How can a small protein grip a surface where nonpolar patches lie among charged side chains and exposed backbone? Covering the patches releases water, but any polar group buried along with them needs a new partner. Here the surface belongs to tRNA (cytidine(56)-2'-O)-methyltransferase, and the binder is an 89-residue minibinder that meets it mainly with two helices.

Target sequence: MQDEPPVWVLRLGHRPGRDERMSTHVGLTARALGADRVIFAGSADGPRETVTDITERFGGPFDVEVRESYRPLLGGWDGRIVHLTMYGLPIEDCAPAIRTAHRSEPLLVVVGAEKVAGEVYDAADWNVGVTNQPHSEVASLAVFLDRLFEGRELDREWEEADRTVIPQERGKRVVKSDEPSTGERTERSE

Starting binder: GRRYTPEMEEVLAEAYLIQYAYRKEFRPYLERLEPEERARTRRELGALFRAVTAELSFAPDVEALREAADRYARKYEEARRKLVALANR

Modelled complex:
Amino acid sequence: MQDEPPVWVLRLGHRPGRDERMSTHVGLTARALGADRVIFAGSADGPRETVTDITERFGGPFDVEVRESYRPLLGGWDGRIVHLTMYGLPIEDCAPAIRTAHRSEPLLVVVGAEKVAGEVYDAADWNVGVTNQPHSEVASLAVFLDRLFEGRELDREWEEADRTVIPQERGKRVVKSDEPSTGERTERSE
Amino acid sequence: GRRYTPEMEEVLAEAYLIQYAYRKEFRPYLERLEPEERARTRRELGALFRAVTAELSFAPDVEALREAADRYARKYEEARRKLVALANR
């Protein structure tokens, strides 16, 4: 979030051809819910392109990276590391402390990988269950980010958007950056 | 769920700022060490920081939180002195 310490999301273990949808949704969720950057560990060019295109169309700031190895990022992180894993302590027991640390320190939020090396667990300042039941890492990330930001992310303003969704009680409305507007438009997006 | 009182939040925030300051101060001294010694020292300091983070995060009340914060401030200073001495060999 702007004017707050950075929050980066690291997705481990991207498998080309298998994880395209999952990595894309992790990236889109990170962008939409207040993170500043997503890093895919693995050859995730497709997801990188998709999240970049969405950022150009619907605004940012938001950065997307692909890296071959997660290890230099974990070893060099100048802040706190939160690992989201069903084996971690319940989020309700960790979130107040994590929010308190984030008042002054950047966070690296680690998700993904079916099998996670013990070094990731050891590097994390918190291993957090969101939840302690099997479900998607996208759901874990979404819940975690909302608890971290306490709803501020839902009112985020977007910069350099080519398209802006205007919330409606009924129907849909999208405004393009170059179009004149009287504040009431009924034109549908594609 | 865990609740922090306003007093506990302020004590915790100060304790985390102190820990962060020491972590930042340690980085240049760690970089002066030989590679094998640096790696070993990073693991030892990492274990200290994780233990501190856990104890501060899960302190049951403000008194326990203050006691832990004070104890760990002393441990950080001891670790700093040892690291500086090692880096200056």
């Amino acid at each position: 979030m702007q004017d707050e310490p950075p929050v980066w999301v690291l997705r481990l273990g991207h498998r080309p051809g298998r994880d395209e949808r999952m990595s894309t949704h992790v990236g889109l969720t990170a962008r939409a819910l207040g993170a500043d950057r997503v890093i895919f560990a693995g050859s995730a060019d497709g997801p990188r392109e998709t999240v970049t295109d969405i950022t150009e169309r619907f605004g940012g700031p938001f950065d997307v990276e692909v890296r071959e190895s997660y290890r230099p990022l974990l070893g060099g992180w100048d802040g706190r590391i939160v690992h989201l894993t069903m084996y971690g302590l319940p989020i309700e027991d960790c979130a107040p402390a994590i929010r308190t640390a984030h008042r002054s320190e950047p966070l690296l939020v680690v998700v993904g990988a079916e099998k996670v090396a013990g070094e990731v667990y050891d590097a994390a300042d918190w291993n957090v269950g969101v939840t302690n039941q099997p479900h998607s890492e996208v759901a874990s990330l979404a819940v975690f980010l909302d608890r971290l930001f306490e709803g501020r992310e839902l009112d985020r303003e977007w910069e350099e958007a080519d398209r802006t969704v205007i919330p409606q009680e009924r129907g849909k409305r999208v405004v393009k950056s170059d179009e004149p507007s009287t504040g009431e438009r009924t034109e549908r997006s594609e | 769920g865990r609740r922090y009182t306003p007093e506990m939040e302020e004590v915790l925030a100060e304790a985390y700022l102190i820990q962060y300051a020491y972590r930042k101060e340690f980085r240049p001294y760690l970089e002066r060490l030989e590679p094998e010694e640096r790696a070993r020292t990073r693991r030892e300091l990492g274990a200290l920081f994780r233990a501190v983070t856990a104890e501060l995060s899960f302190a049951p009340d403000v008194e326990a939180l203050r006691e832990a914060a004070d104890r760990y401030a002393r441990k950080y200073e001891e670790a700093r002195r040892k690291l500086v001495a090692l880096a200056n060999r």

All structures and binding outcomes here are computed predictions, not experimental measurements.

## Variant 1: L17Y

Problem: Would the L17Y variant bind less well than the starting design?

Solution: Yes, it is predicted to bind less well. On helix 1, L17 only grazes target S104. The tyrosine variant cannot be placed reliably, so contacts do not explain the decline. Leucine stays.

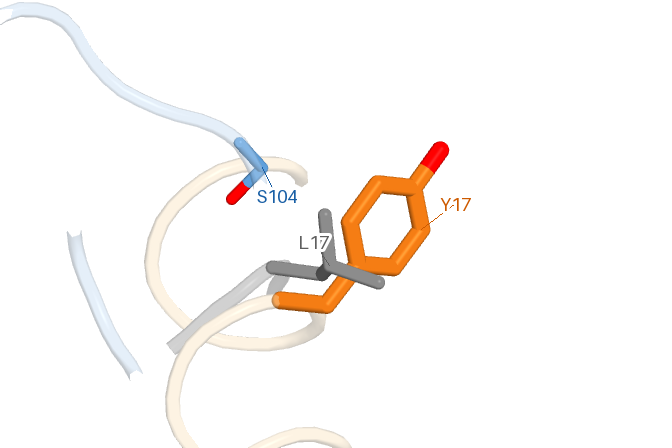
L17Y beside target S104, with the old side chain gray, the new one orange and the target blue. In every panel, a dashed line is a polar contact in that particular model; the discussion ignores those that don't recur across predictions.

## Variant 2: F49K

Problem: Does F49K reduce affinity for the target?

Solution: No, predicted affinity rises greatly. On helix 2, F49 has no lasting partner, whereas K49 packs against target D125, forms a salt bridge with it and hydrogen-bonds to the target's G79 backbone. An amine on a flexible chain probably suits these oxygen atoms as a nonpolar ring cannot. Binder R23 gives up its own bond to G79, while binder Y20 gains packing there. F49K is carried forward.

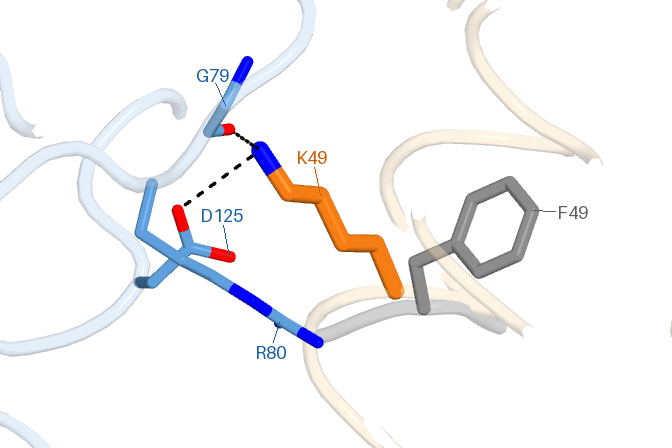
F49K with target G79, R80 and D125.

## Variant 3: E9F and R27Q

Problem: If E9F and R27Q were adopted, would they be worth keeping?

Solution: No, modelled binding declines sharply. On helix 1, position 9 trades a salt bridge with target R103 for packing against target P96, and position 27 loses its salt bridge to target D78. Binder R2 also lets go of the target. Losing charge pairs plausibly hurts, but neither edit can be blamed alone.

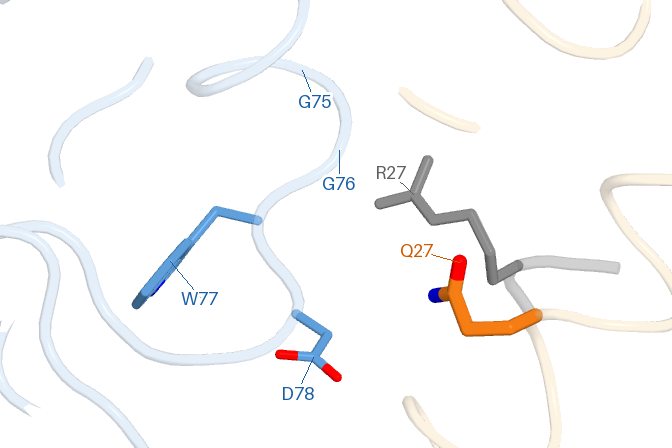
R27Q with target G75, G76, W77 and D78.

## Variant 4: Y16F

Problem: Would Y16F bind less well than the best design so far?

Solution: No, it is expected to bind better. Either ring on helix 1 rests against target R80, T100 and A101, and the gain comes despite binder Q19 losing its hydrogen bond to R80. Perhaps the tyrosine hydroxyl sheds water without finding a partner, a cost phenylalanine avoids. Y16F is kept.

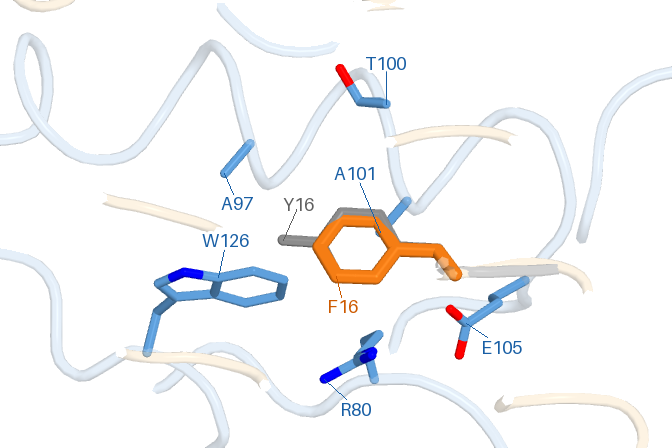
Y16F among target R80, T100, A101 and W126.

## Variant 5: R27Q and S57T

Problem: Do R27Q and S57T together reduce affinity?

Solution: No, computed affinity seems steady. Q27 loses arginine's links to target G76 and D78. On helix 2, T57 preserves serine's hydrogen bond to target W126 and adds packing against target A97. Loss and gain may cancel, or both may be small. The pair is not adopted.

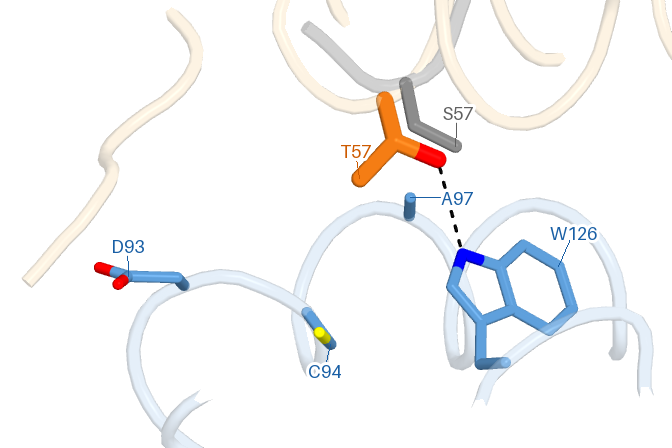
S57T with target D93, C94, A97 and W126.

## Variant 6: K49W

Problem: Would K49W be worth keeping for binding?

Solution: No, predicted binding falls steeply. Tryptophan finds no stable contact, forfeiting lysine's salt bridge to target D125 and hydrogen bond to target G79. Both aromatic residues tried here fare far worse than lysine, suggesting that charge matters more than bulk. Lysine stays.

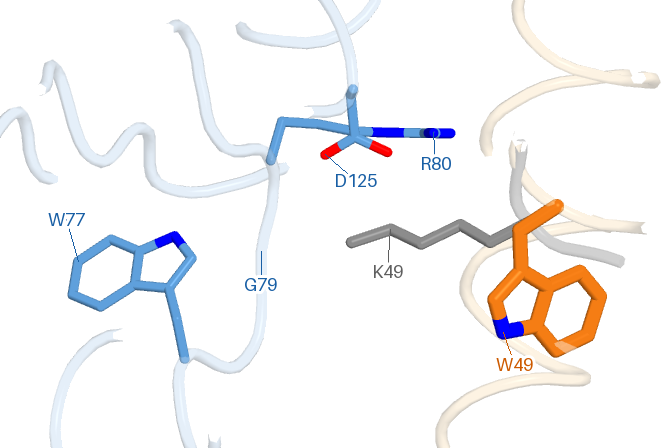
K49W with target W77, G79, R80 and D125.

## Variant 7: K24G

Problem: Would the K24G variant bind less well?

Solution: No, it is predicted to bind about as well. K24 on helix 1 merely brushes target D78, so there seems little to lose, although glycine makes no lasting contact and generally favors helices less. The edit is not kept.

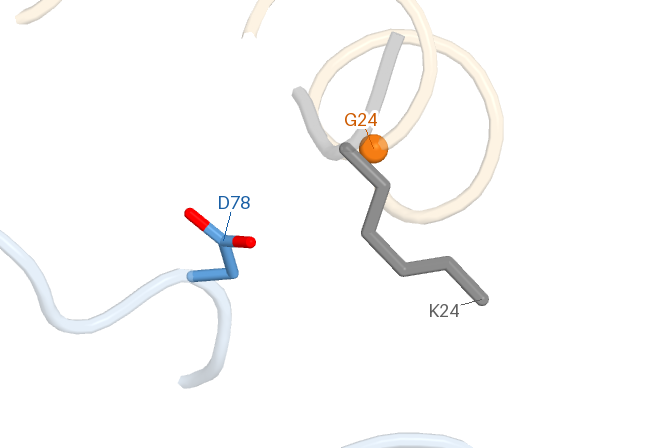
K24G near target D78.

## Variant 8: G1D

Problem: Does G1D reduce affinity?

Solution: No, modelled affinity holds level. In the binder's opening loop, G1 hardly reaches target E92 and D93, while D1 forms salt bridges with target R99 and R147. At a flexible chain end, these may only just repay the cost of lost water and motion. Glycine stays.

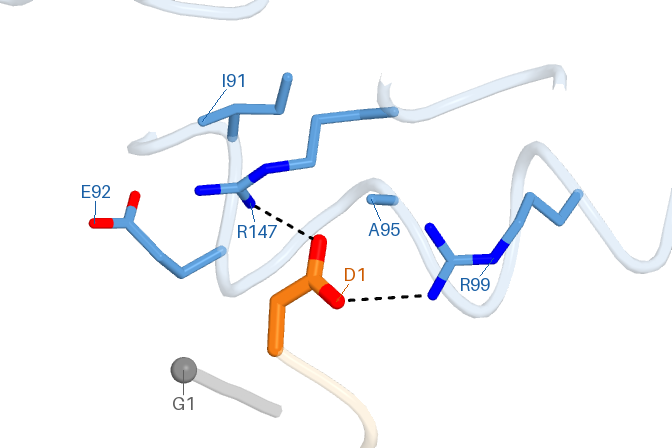
G1D near target E92, R99 and R147, with the old binder laid onto the new pose.

## Variant 9: A13Y

Problem: If A13Y were adopted, would it be worth keeping?

Solution: Not especially; predicted binding barely changes. A13 on helix 1 lies against target R103, and tyrosine extends the contact to target S104. Covering more of this polar edge apparently earns little, and alanine stays.

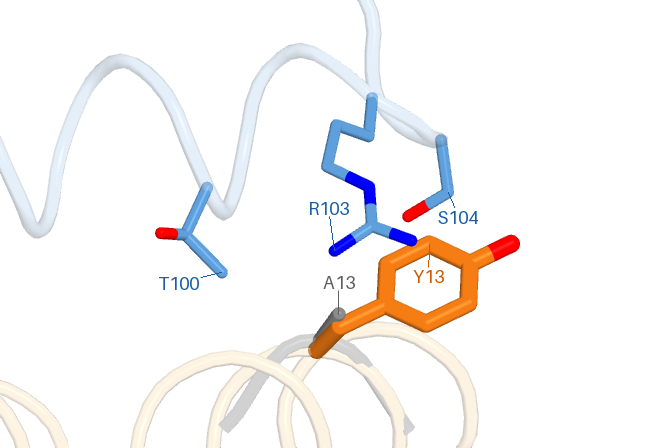
A13Y with target T100, R103 and S104.

## Variant 10: V52S and S57T

Problem: Would a variant with V52S and S57T bind less well?

Solution: No, it is expected to bind better. On helix 2, neither valine nor serine at position 52 holds onto the target. T57 again keeps the hydrogen bond to target W126 and, with its extra methyl group, also reaches target A97. That packing may help, but neither edit is tested alone, so the credit belongs to the pair. Both are carried forward.

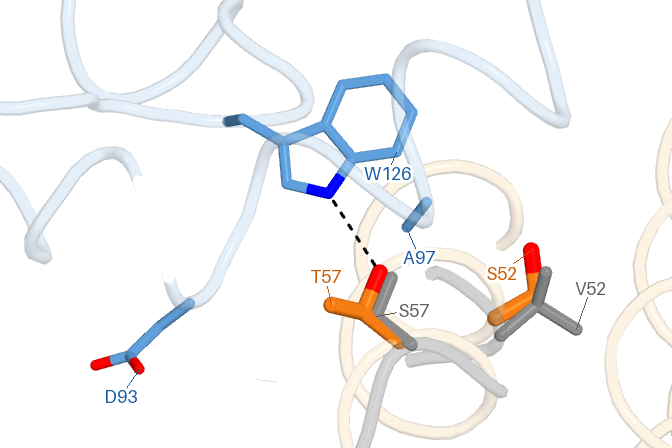
S57T and V52S with target D93, A97 and W126.

## Variant 11: R2A

Problem: Does R2A reduce affinity?

Solution: Yes, computed affinity decreases. In the opening loop, R2 makes a backbone-to-backbone hydrogen bond with target E92 and leans on target D93. Alanine keeps neither contact despite having the same backbone, so the long side chain probably helps position the loop. Arginine stays.

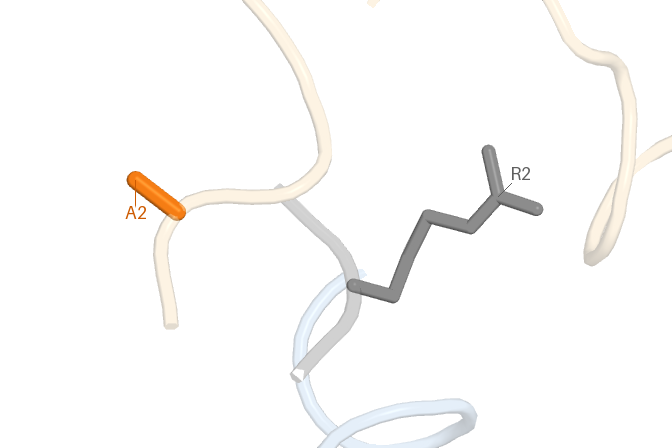
R2A with the old binder laid onto the new pose and no target residue near enough to draw.

## Variant 12: T53H

Problem: Would T53H be worth adopting?

Solution: No, predicted binding declines greatly. T53 on helix 2 hydrogen-bonds to target R80 and D125. Histidine still packs against target D125 and W126 and bonds to the D125 backbone, but loses R80, as does binder Q19. A small hydroxyl seems to fit this polar network better than a ring. Threonine stays.

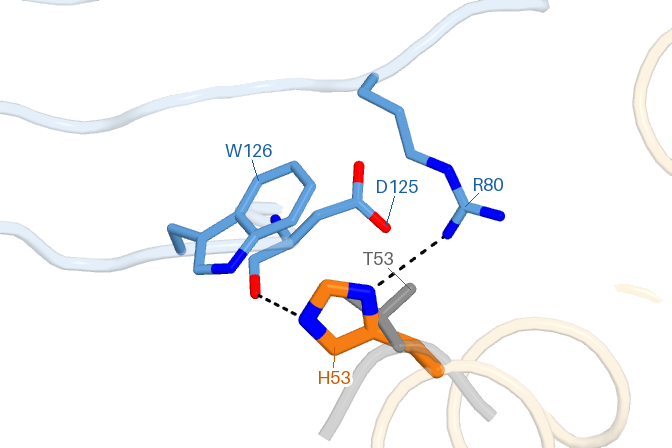
T53H with target R80, D125 and W126.

## Variant 13: F16L

Problem: Would F16L bind less well than the best design so far?

Solution: Yes, modelled binding is weaker. F16 now spans target R80, T100, A101 and W126, while leucine reaches only T100 and A101. Nonpolar character alone appears insufficient without the ring's reach and flat face. Phenylalanine stays.

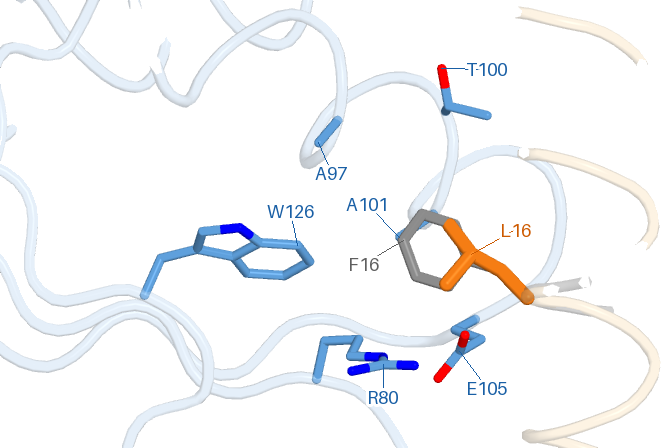
F16L among target R80, T100, A101 and W126.

## Variant 14: R23K

Problem: Does R23K reduce affinity?

Solution: Yes, predicted affinity drops. R23 on helix 1 bonds to the target's D78 backbone and forms a salt bridge with target E105, despite the like charge of target R80 nearby. Lysine bonds to the target backbone at D78 and G79 but misses E105. Arginine's broad tip probably serves both partners better, and it stays.

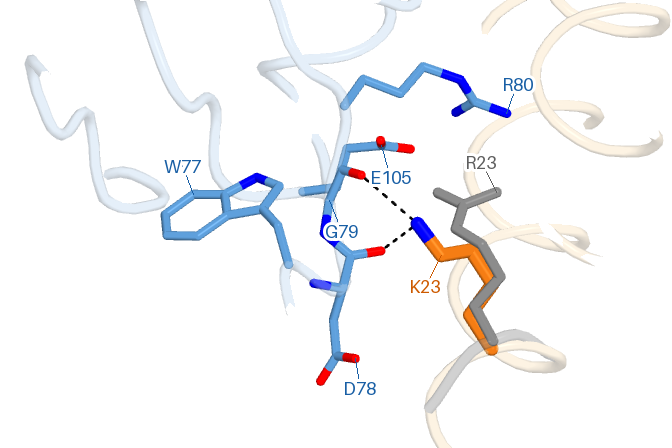
R23K with target D78, G79, R80 and E105.

## Variant 15: F58N

Problem: If F58N were adopted, would it be worth keeping?

Solution: No, computed binding is far worse. F58 on helix 2 rests against target L89; asparagine has no stable contact, and the binder sits differently on the target. This nonpolar pairing may fix the binder's orientation. Phenylalanine stays.

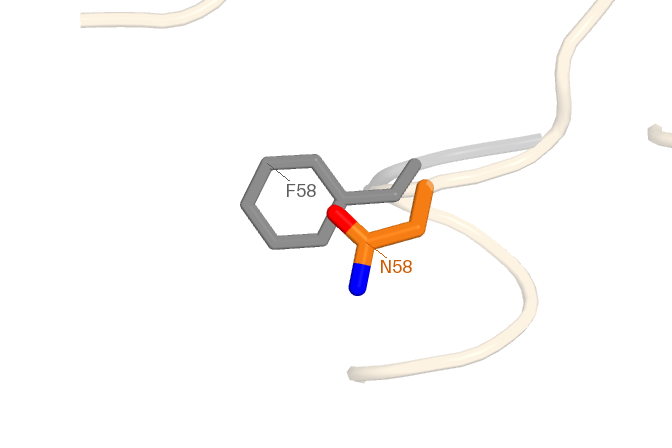
F58N with the old binder laid onto the new pose and no target residue near enough to draw.

## Variant 16: E14S and R27Q

Problem: Would a variant with E14S and R27Q bind less well?

Solution: No, it is expected to bind about as well. Position 14 on helix 1 has no lasting partner either way. Q27 replaces the salt bridge to target D78 with a hydrogen bond and loses the bond to target G76. R27Q now appears in two neutral pairs, which points toward E9F as the trouble in variant 3 without proving it. Neither E14S nor R27Q is kept.

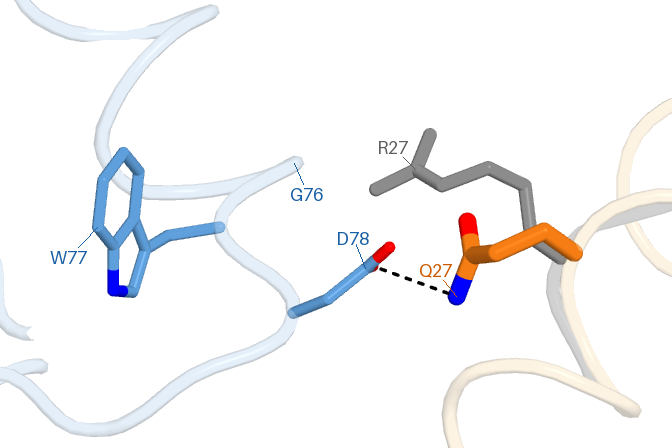
R27Q with target G76, W77 and D78.

## Variant 17: F16K

Problem: Does F16K reduce affinity?

Solution: Yes, predicted affinity falls sharply. The variant yields no trustworthy pose, so lysine's contacts are unknown. It presumably cannot replace the ring's packing against target T100, A101 and W126, and would bring a positive charge close to target R80. Phenylalanine stays.

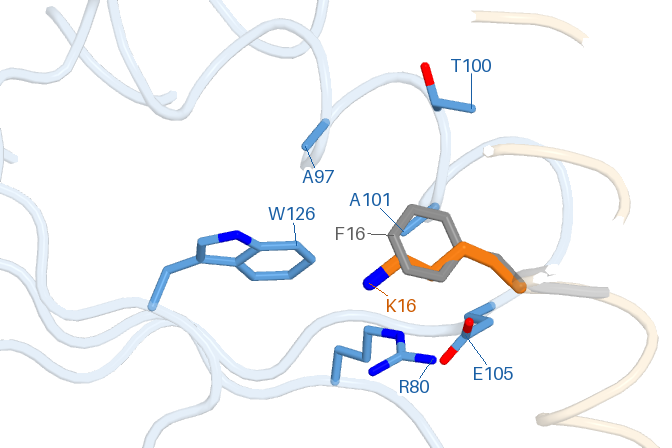
F16K laid onto the earlier design's pose, among target R80, T100, A101 and W126.

## What this target wants

The best design overall carries Y16F, F49K, V52S and S57T, and is predicted to bind far better than the start, with a confidently modelled interface.

Final binder: GRRYTPEMEEVLAEAFLIQYAYRKEFRPYLERLEPEERARTRRELGALKRASTAELTFAPDVEALREAADRYARKYEEARRKLVALANR

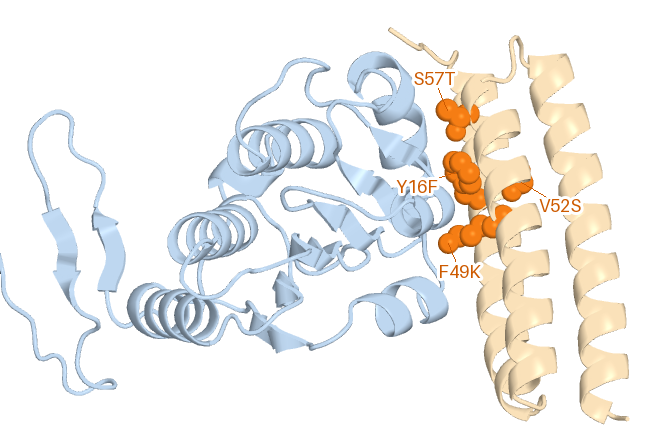
The final complex, with the target pale blue, the binder pale orange and side chains that differ from the start as orange spheres.

The predictions favor nonpolar anchors ringed by well-matched polar groups. The anchors are phenylalanine at binder position 16, amid target R80, T100, A101 and W126, and phenylalanine at 58, against target L89. The favored polar residues are lysine at 49 for target D125 and G79, threonine at 53 for target R80 and D125, arginine at 23 for target E105 and D78, and arginine at 2 beside target E92 and D93. Threonine at 57 is favored in company with serine at 52.

The predictions argue against aromatic residues at binder position 49, histidine at 53, asparagine at 58, tyrosine at 17, and a hydroxyl, smaller side chain or positive charge at 16. They also disfavor lysine at 23 and alanine at 2. Extra contacts at positions 1 and 13 bring little predicted benefit, so matching the chemistry around target R80, D125 and W126 appears to matter more than enlarging the interface.